Student: The target is hydrogenase maturation factor HypA from a Marinimicrobia bacterium: MHELTIAKNIVEIVEEEVEKIGNVIKVKEIYFKAGALNAVIPESLIFSFDIVKSESKILREAVLKFEEIPIKIKCNNCDYEGILKVPEFFCPECGSTKLDVLYGKEMYVERIIVEEEKDGDKNSQESFGSK

The starting binder is: QGKKRREYVRNMFMVEIGGKKYILRFEDEDDAEEFIRRFNQYLSSNSLDELEDFLKFLFESKKFEEIEEEFEEQ

Backbone model:
């Protein structure tokens, strides 16, 4: 269910974006990133995306590229700042549990790769090619 | 007439604030990284000061586009 909701949001976000861009024939690739604290299961997300995208002509052939962002913390007891391995929230330097999370809770569509119609009528360039 | 492949870097974040879902767009990579840091700080804090700093950053960035409200019960 969590991954199904994420997949629906991804499709909605990308459909709105390609409508704004215009001239898009199809979406080829979608780069999605999620921090590890979101507990996204990659296989479940891809499966859900493949189902949801099938209803969209413009996304039907799109491939979802998922990358998990590791947890990054800052220790408030010492000045350690670095990657934290799940599932233990202890500073690897001093053992404190007083940590600030710098990365790990975010989710976003970083970029998309599309196929566009060639822009043959764009003549907005200045007549002067000065630099 | 042809077809061409194009890449669009958009950094479109899905966030939930106050029980509502929002989509935020940051085309500049430095702005996206700044948002990530502030978003994680806000979520790790239960402070009203951190919430105010986060909201101030969002308004000053002028990247506050297309905030859509989820369906609410009528």
């Amino acid at each position: 269910m969590h991954e199904l909701t994420i997949a629906k949001n991804i499709v909605e976000i990308v459909e709105e974006e390609v409508e704004k861009i215009g001239n898009v024939i199809k979406v080829k690739e979608i780069y999605f990133k999620a921090g590890a604290l979101n507990a996204v299961i990659p296989e479940s997300l891809i499966f859900s995306f493949d189902i949801v995208k099938s209803e969209s002509k413009i996304l039907r052939e799109a491939v979802l590229k998922f990358e998990e962002i590791p947890i990054k913390i800052k220790c408030n007891n010492c000045d350690y700042e670095g990657i934290l391995k799940v599932p233990e929230f202890f500073c690897p330097e001093c053992g404190s549990t007083k940590l600030d999370v710098l990365y790990g809770k975010e989710m976003y569509v970083e970029r998309i790769i599309v196929e566009e119609e060639k822009d043959g009528d764009k003549n907005s360039q200045e007549s002067f090619g000065s630099k | 007439q042809g077809k061409k492949r194009r890449e669009y870097v958009r950094n479109m974040f899905m966030v939930e604030i106050g029980g509502k879902k929002y989509i935020l767009r940051f085309e500049d990579e430095d702005d996206a990284e700044e948002f990530i840091r502030r978003f994680n700080q806000y979520l790790s804090s239960n402070s009203l000061d951190e919430l105010e700093d986060f909201l101030k950053f969002l308004f000053e960035s002028k990247k506050f586009e297309e905030i859509e409200e989820e369906f609410e019960e009528q």

Tutor: Every structure here, and every effect of a sequence change, is computed rather than measured.

Student: What does Asn40Tyr/Gln41Met do to the binder?

Tutor: Helical Asn40 rests against target Val101, Leu102 and Tyr103 and hydrogen-bonds to Glu106 and the nearby backbone, while Gln41 grazes Val101. Predicted binding is much weaker, with no reliable pose. Tyrosine may be too large for this polar niche, though methionine could contribute.

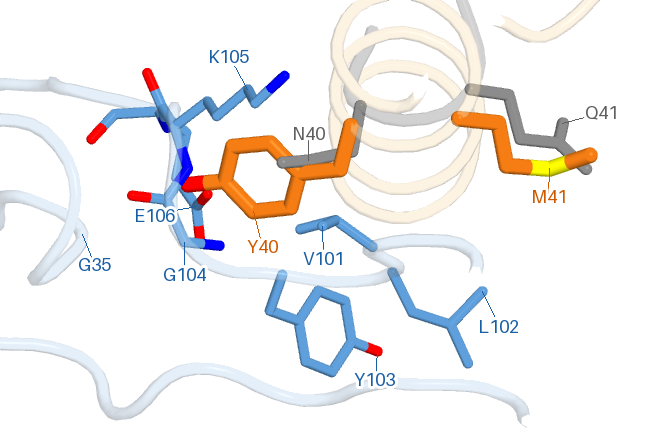
Asn40Tyr/Gln41Met overlaid on the parent pose near target Val101 to Glu106, with old side chains gray, new ones orange and target residues blue. Dashes in these pictures mark polar contacts in a single prediction; the description keeps to bonds found in a majority of the models.

Student: And Arg5Ser, where a first-strand arginine lies against target Ile113?

Tutor: It ranks about level. Serine hydrogen-bonds to target Lys28 instead, perhaps offsetting the lost packing. The parent sequence stays.

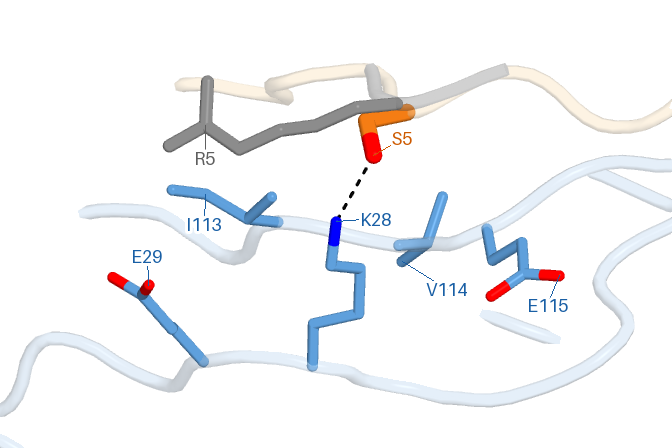
Arg5Ser near target Lys28, Glu29 and Ile113.

Student: Phe13, in the second strand, leans on target Tyr108. What about Phe13Asn?

Tutor: That is a large predicted loss, and the model cannot place the binder confidently. A small polar amide probably cannot replace the packing between aromatic rings.

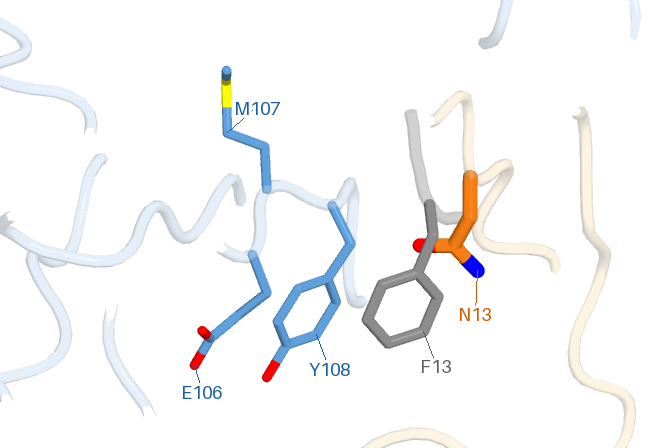
Phe13Asn overlaid on the parent pose beside target Tyr108.

Student: How does Asn40His fare, replacing the asparagine that hydrogen-bonds to the target's Leu102, Lys105 and Glu106?

Tutor: It ranks higher and becomes the parent sequence. Histidine keeps those bonds, adds one to the backbone of target Gly104, and extends its packing to Lys105 and Glu106. Its compact polar ring seems to fill the niche while still satisfying the backbone.

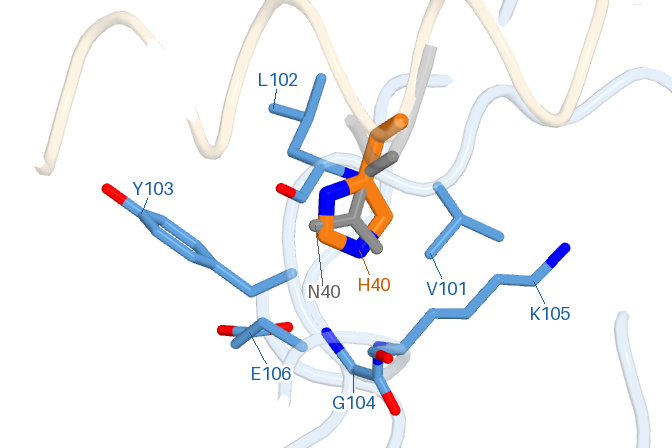
Asn40His among target residues Val101 to Glu106.

Student: What about Arg5Lys/Arg10Leu?

Tutor: Arg5 now pairs with target Glu29 besides touching Ile113, and Arg10, in a loop, pairs with target Glu17. Predicted binding is essentially unchanged, so neither substitution is kept. Lysine contacts target Lys28 and Ile113, while leucine meets Glu17 and Ile112 and retains the backbone bond to Glu110. New packing may compensate for the missing salt bridges.

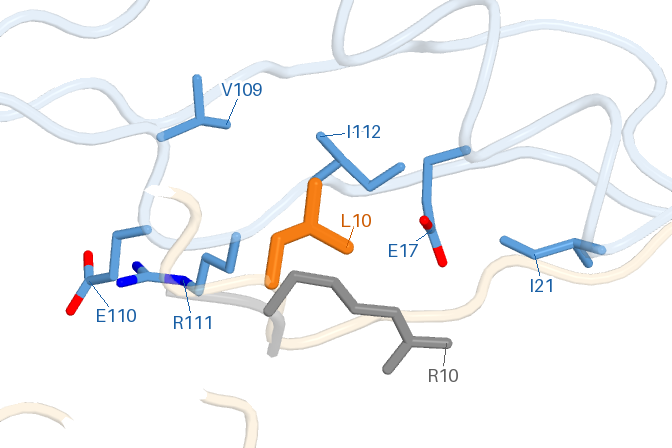
Arg10Leu near target Glu17, Glu110 and Ile112.

Student: Gln1 only brushes target Asp121, and Glu7 lies across target Arg111 and Ile113, pairing with the arginine. What follows from Gln1Glu/Glu7Ala?

Tutor: The design ranks far lower and has no dependable pose. Alanine can supply neither the charge nor the reach of Glu7, a likely cause, although the new acid at position 1 is not tested separately.

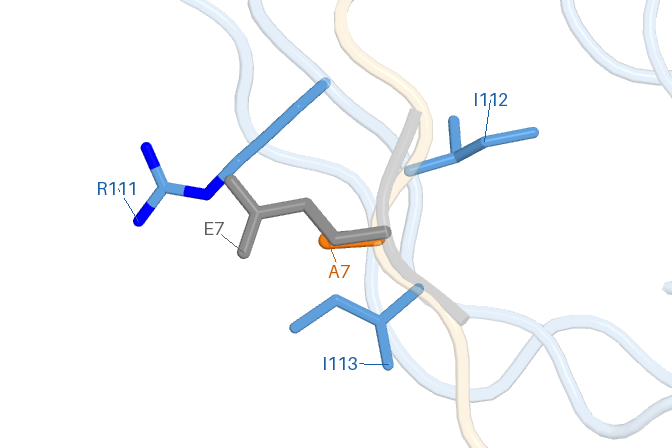
Glu7Ala beside target Arg111, Ile112 and Ile113.

Student: Next is Phe39Trp/Glu70Asp. Helical Phe39 touches target Lys105, and Glu70 has no stable partner.

Tutor: The prediction hardly moves, and the parent sequence stands. Tryptophan reaches target Glu106 as well as Lys105, and aspartate skims Asn9. There appears to be room for a larger ring, without evident benefit.

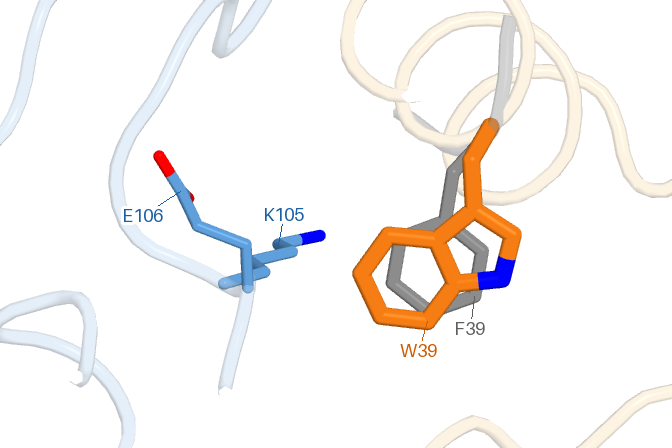
Phe39Trp beside target Lys105 and Glu106.

Student: And Phe13Met/Leu43Ile? Phe13 now touches target Glu106 and Tyr108, and Leu43 touches target Lys105.

Tutor: Predicted binding is much weaker. Methionine still meets Tyr108 but not Glu106, isoleucine still meets Lys105, and binder Glu33 loses its hydrogen bond to target Tyr103. Position 13 may need a flat ring, but isoleucine's branching could also disturb the helix.

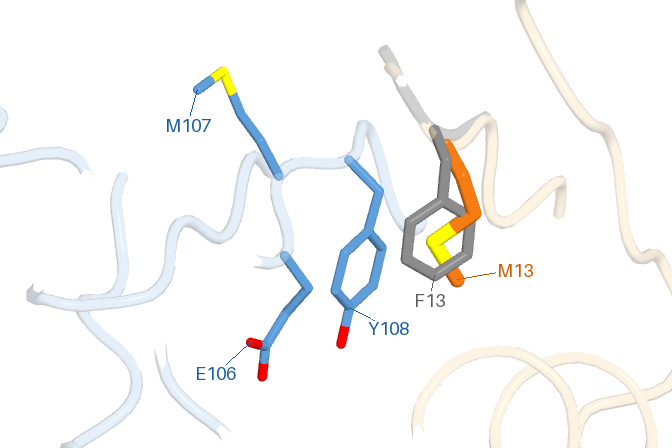
Phe13Met near target Glu106, Met107 and Tyr108.

Student: What happens with Arg6Met/Glu68Ile?

Tutor: Arg6 makes a backbone hydrogen bond with target Val114 and lies along Glu116; Glu68 has no lasting target contact. A large predicted loss follows, leaving the pose uncertain. Removing a positive charge beside Glu116 may matter, though Glu68Ile could affect the binder's own fold.

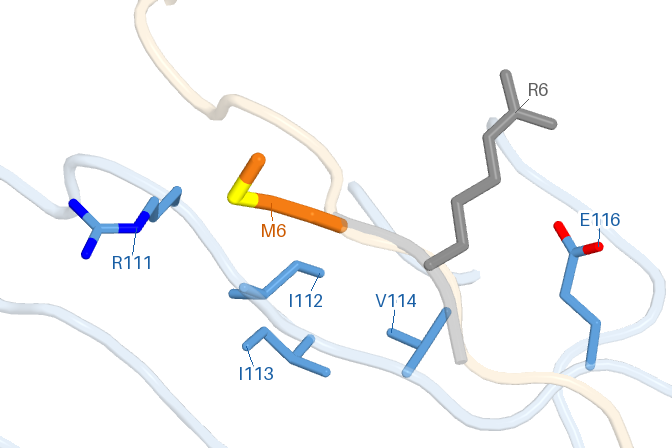
Arg6Met near target Val114 and Glu116.

Student: How about Lys3Met/Arg6Tyr? Lys3 sits against target Ile25 and Glu115, and Arg6 against Glu116.

Tutor: It ranks far lower, with no trustworthy placement. Both substitutions remove positive charge facing the target's glutamates, which plausibly hurts, but their shares cannot be separated.

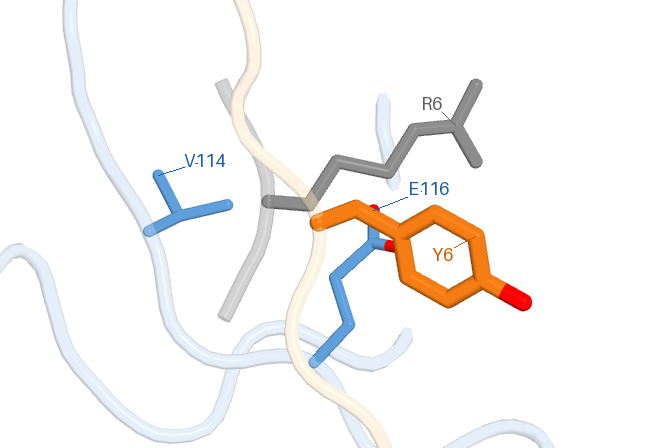
Arg6Tyr beside target Val114 and Glu116.

Student: Arg5 contacts target Glu29 and Ile113, and Glu33 hydrogen-bonds to target Tyr103. What does Arg5Trp/Glu33Val do?

Tutor: Predicted binding is weaker. Tryptophan rests on target Lys28 instead, and valine scarcely reaches Tyr103. Since serine was tolerated at position 5, an awkward ring or the lost Glu33 bond seems likelier than a strict need for arginine.

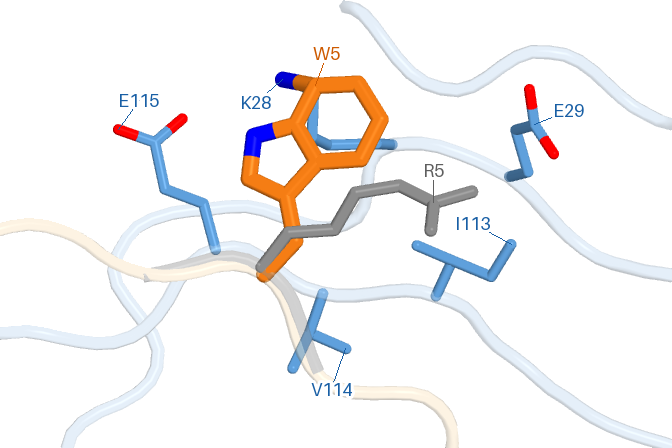
Arg5Trp near target Lys28, Glu29 and Ile113.

Student: And Arg5His/Glu70Asp, changing that same arginine and the glutamate without a partner?

Tutor: This is a large predicted loss. Histidine only grazes target Lys28, Ile113 and Val114, and aspartate grazes Glu12. Glu70Asp appeared in a neutral trial earlier, so suspicion falls on histidine, but the contacts do not explain so large a drop.

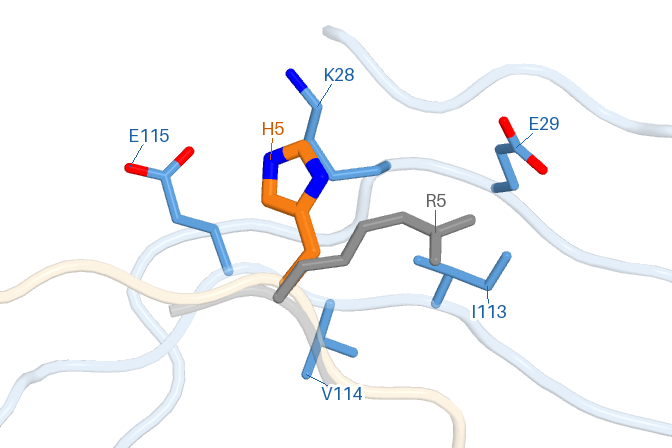
Arg5His near target Lys28, Ile113 and Val114.

Student: What of Asn11Gln/Phe13Asp?

Tutor: Asn11 touches target Tyr108 and forms backbone bonds with Val109 and Glu110, while Phe13 meets Glu106 and Tyr108. The variant ranks far lower, and its pose is unresolved. Aspartate removes the ring and puts negative charge near Glu106. That fits the other Phe13 results, though glutamine's effect is unknown.

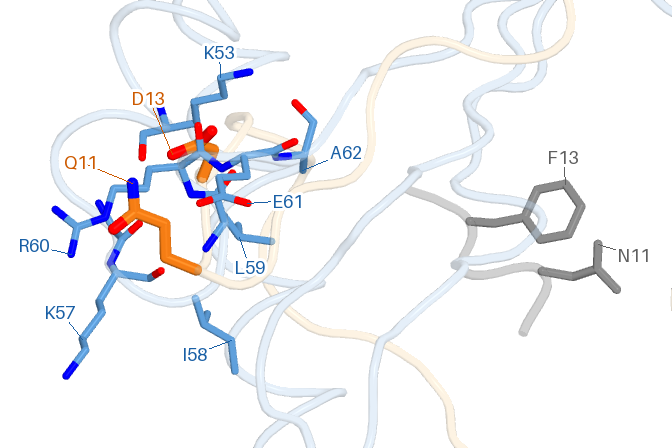
Asn11Gln/Phe13Asp overlaid on the parent pose, with target Lys53 and Ser56 to Ala62 drawn.

Student: Met12 touches target Glu17 and Val109, bonding to the latter's backbone, and helical Ser44 has no steady partner. How does Met12Ile/Ser44Asn rank?

Tutor: Higher, and both substitutions enter the parent sequence. Isoleucine keeps the backbone bond and nestles against target Ile13 and Glu17. Asparagine reaches target Asp100 and hydrogen-bonds to the Val101 backbone. A strand-favoring side chain and a longer polar one could each help, even though the contacts of binder Phe13 with Glu106 and Glu33 with Tyr103 disappear.

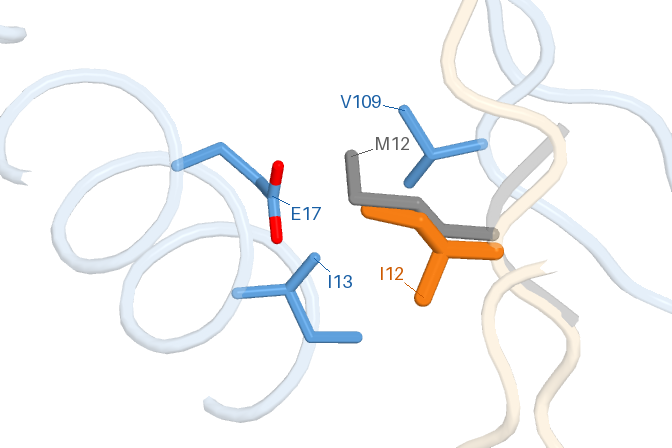
Met12Ile among target Ile13, Glu17 and Val109.

Student: Then what about Arg6Lys/Asn44Val? Arg6 now forms a salt bridge with target Glu116, and Asn44 holds the Val101 backbone.

Tutor: That gives a predicted loss. Lysine keeps the backbone bond to target Val114 but not the salt bridge, and valine merely brushes Asp100 and Val101. Either missing polar link could be responsible, and positive charge alone may not suffice at position 6.

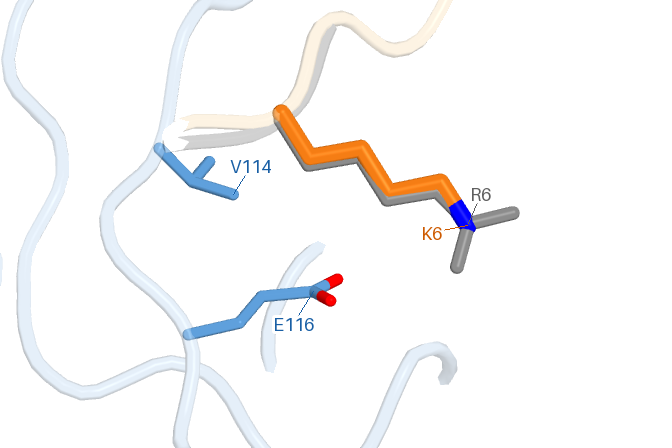
Arg6Lys beside target Val114 and Glu116.

Student: Arg25, in the third strand, pairs with target Glu17. What does Arg25Tyr do?

Tutor: Predicted binding is weaker. Tyrosine makes only glancing contact with target Glu16, Glu17 and Lys20, and binder Glu65 loses its salt bridge to Lys20. This charged helix face seems to prefer complementary charges to a ring.

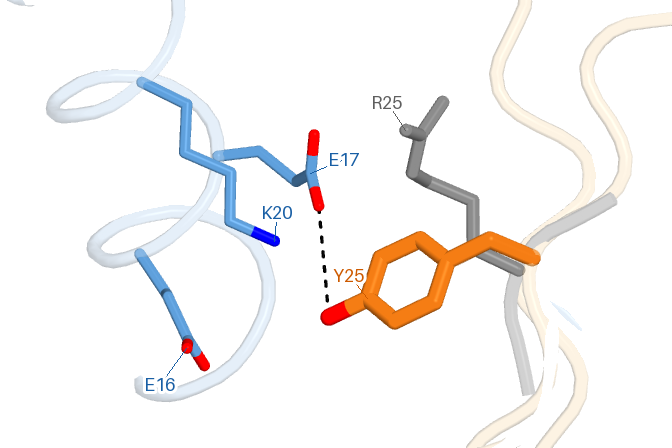
Arg25Tyr near target Glu16, Glu17 and Lys20.

Student: And Gly2Asn/Glu66Leu? Gly2 makes a backbone bond with target Lys118, and Glu66 has no regular target contact.

Tutor: It is a predicted gain, and both are kept. Asparagine preserves that bond, and leucine likewise finds no steady partner. Elsewhere, binder Arg10 gains packing with target Ile112, and binder Ile36 with Glu106 and Tyr108. The substituted residues' contacts do not explain the gain, so the effect may be indirect.

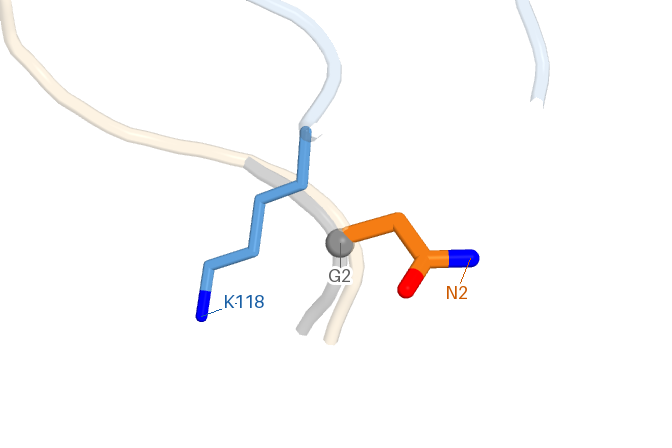
Gly2Asn beside target Lys118.

Student: Which design ranks highest overall?

Tutor: The one carrying Gly2Asn/Met12Ile/Asn40His/Ser44Asn/Glu66Leu, which ranks far above the start and has a confidently predicted interface: QNKKRREYVRNIFMVEIGGKKYILRFEDEDDAEEFIRRFHQYLNSNSLDELEDFLKFLFESKKFELIEEEFEEQ

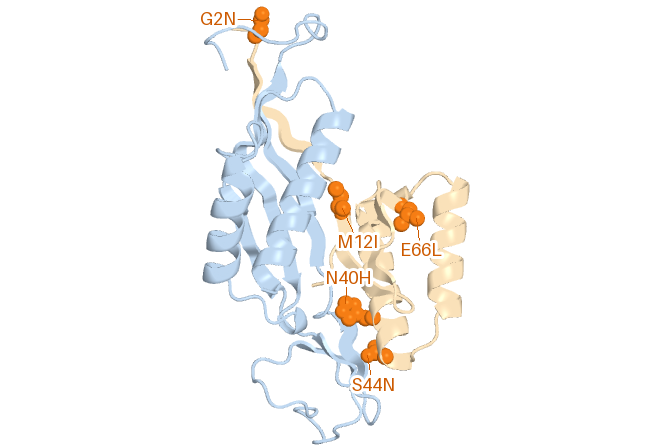
The final complex, with the target pale blue, the binder pale orange and side chains that differ from the start as orange spheres.

Student: So what does this target want from a binder?

Tutor: The predictions favor backbone pairing along the target's Met107 to Lys118 stretch, supported by matching charges: binder Lys3 with target Glu115, Arg6 with Glu116, and Glu7 with Arg111, although those positions were changed only in pairs. On the target's helix, they favor binder Arg25 opposite Glu17, with hydrophobic side chains such as binder Ile12 covering Ile13.

Single substitutions give the clearest support for Arg25, for phenylalanine at binder position 13 against target Tyr108, and for histidine at 40, bonding to the backbone around target Gly104. Asparagine at 44 appears to extend that polar network.

Binder positions 10 and 39 show some tolerance, and position 5 accepts serine or lysine. The predictions argue against losing the ring at 13 or the arginine at 25 and, less certainly, against rings at 5, tyrosine at 40, valine at 44, and removing the charges that line the first strand at 3, 6 and 7.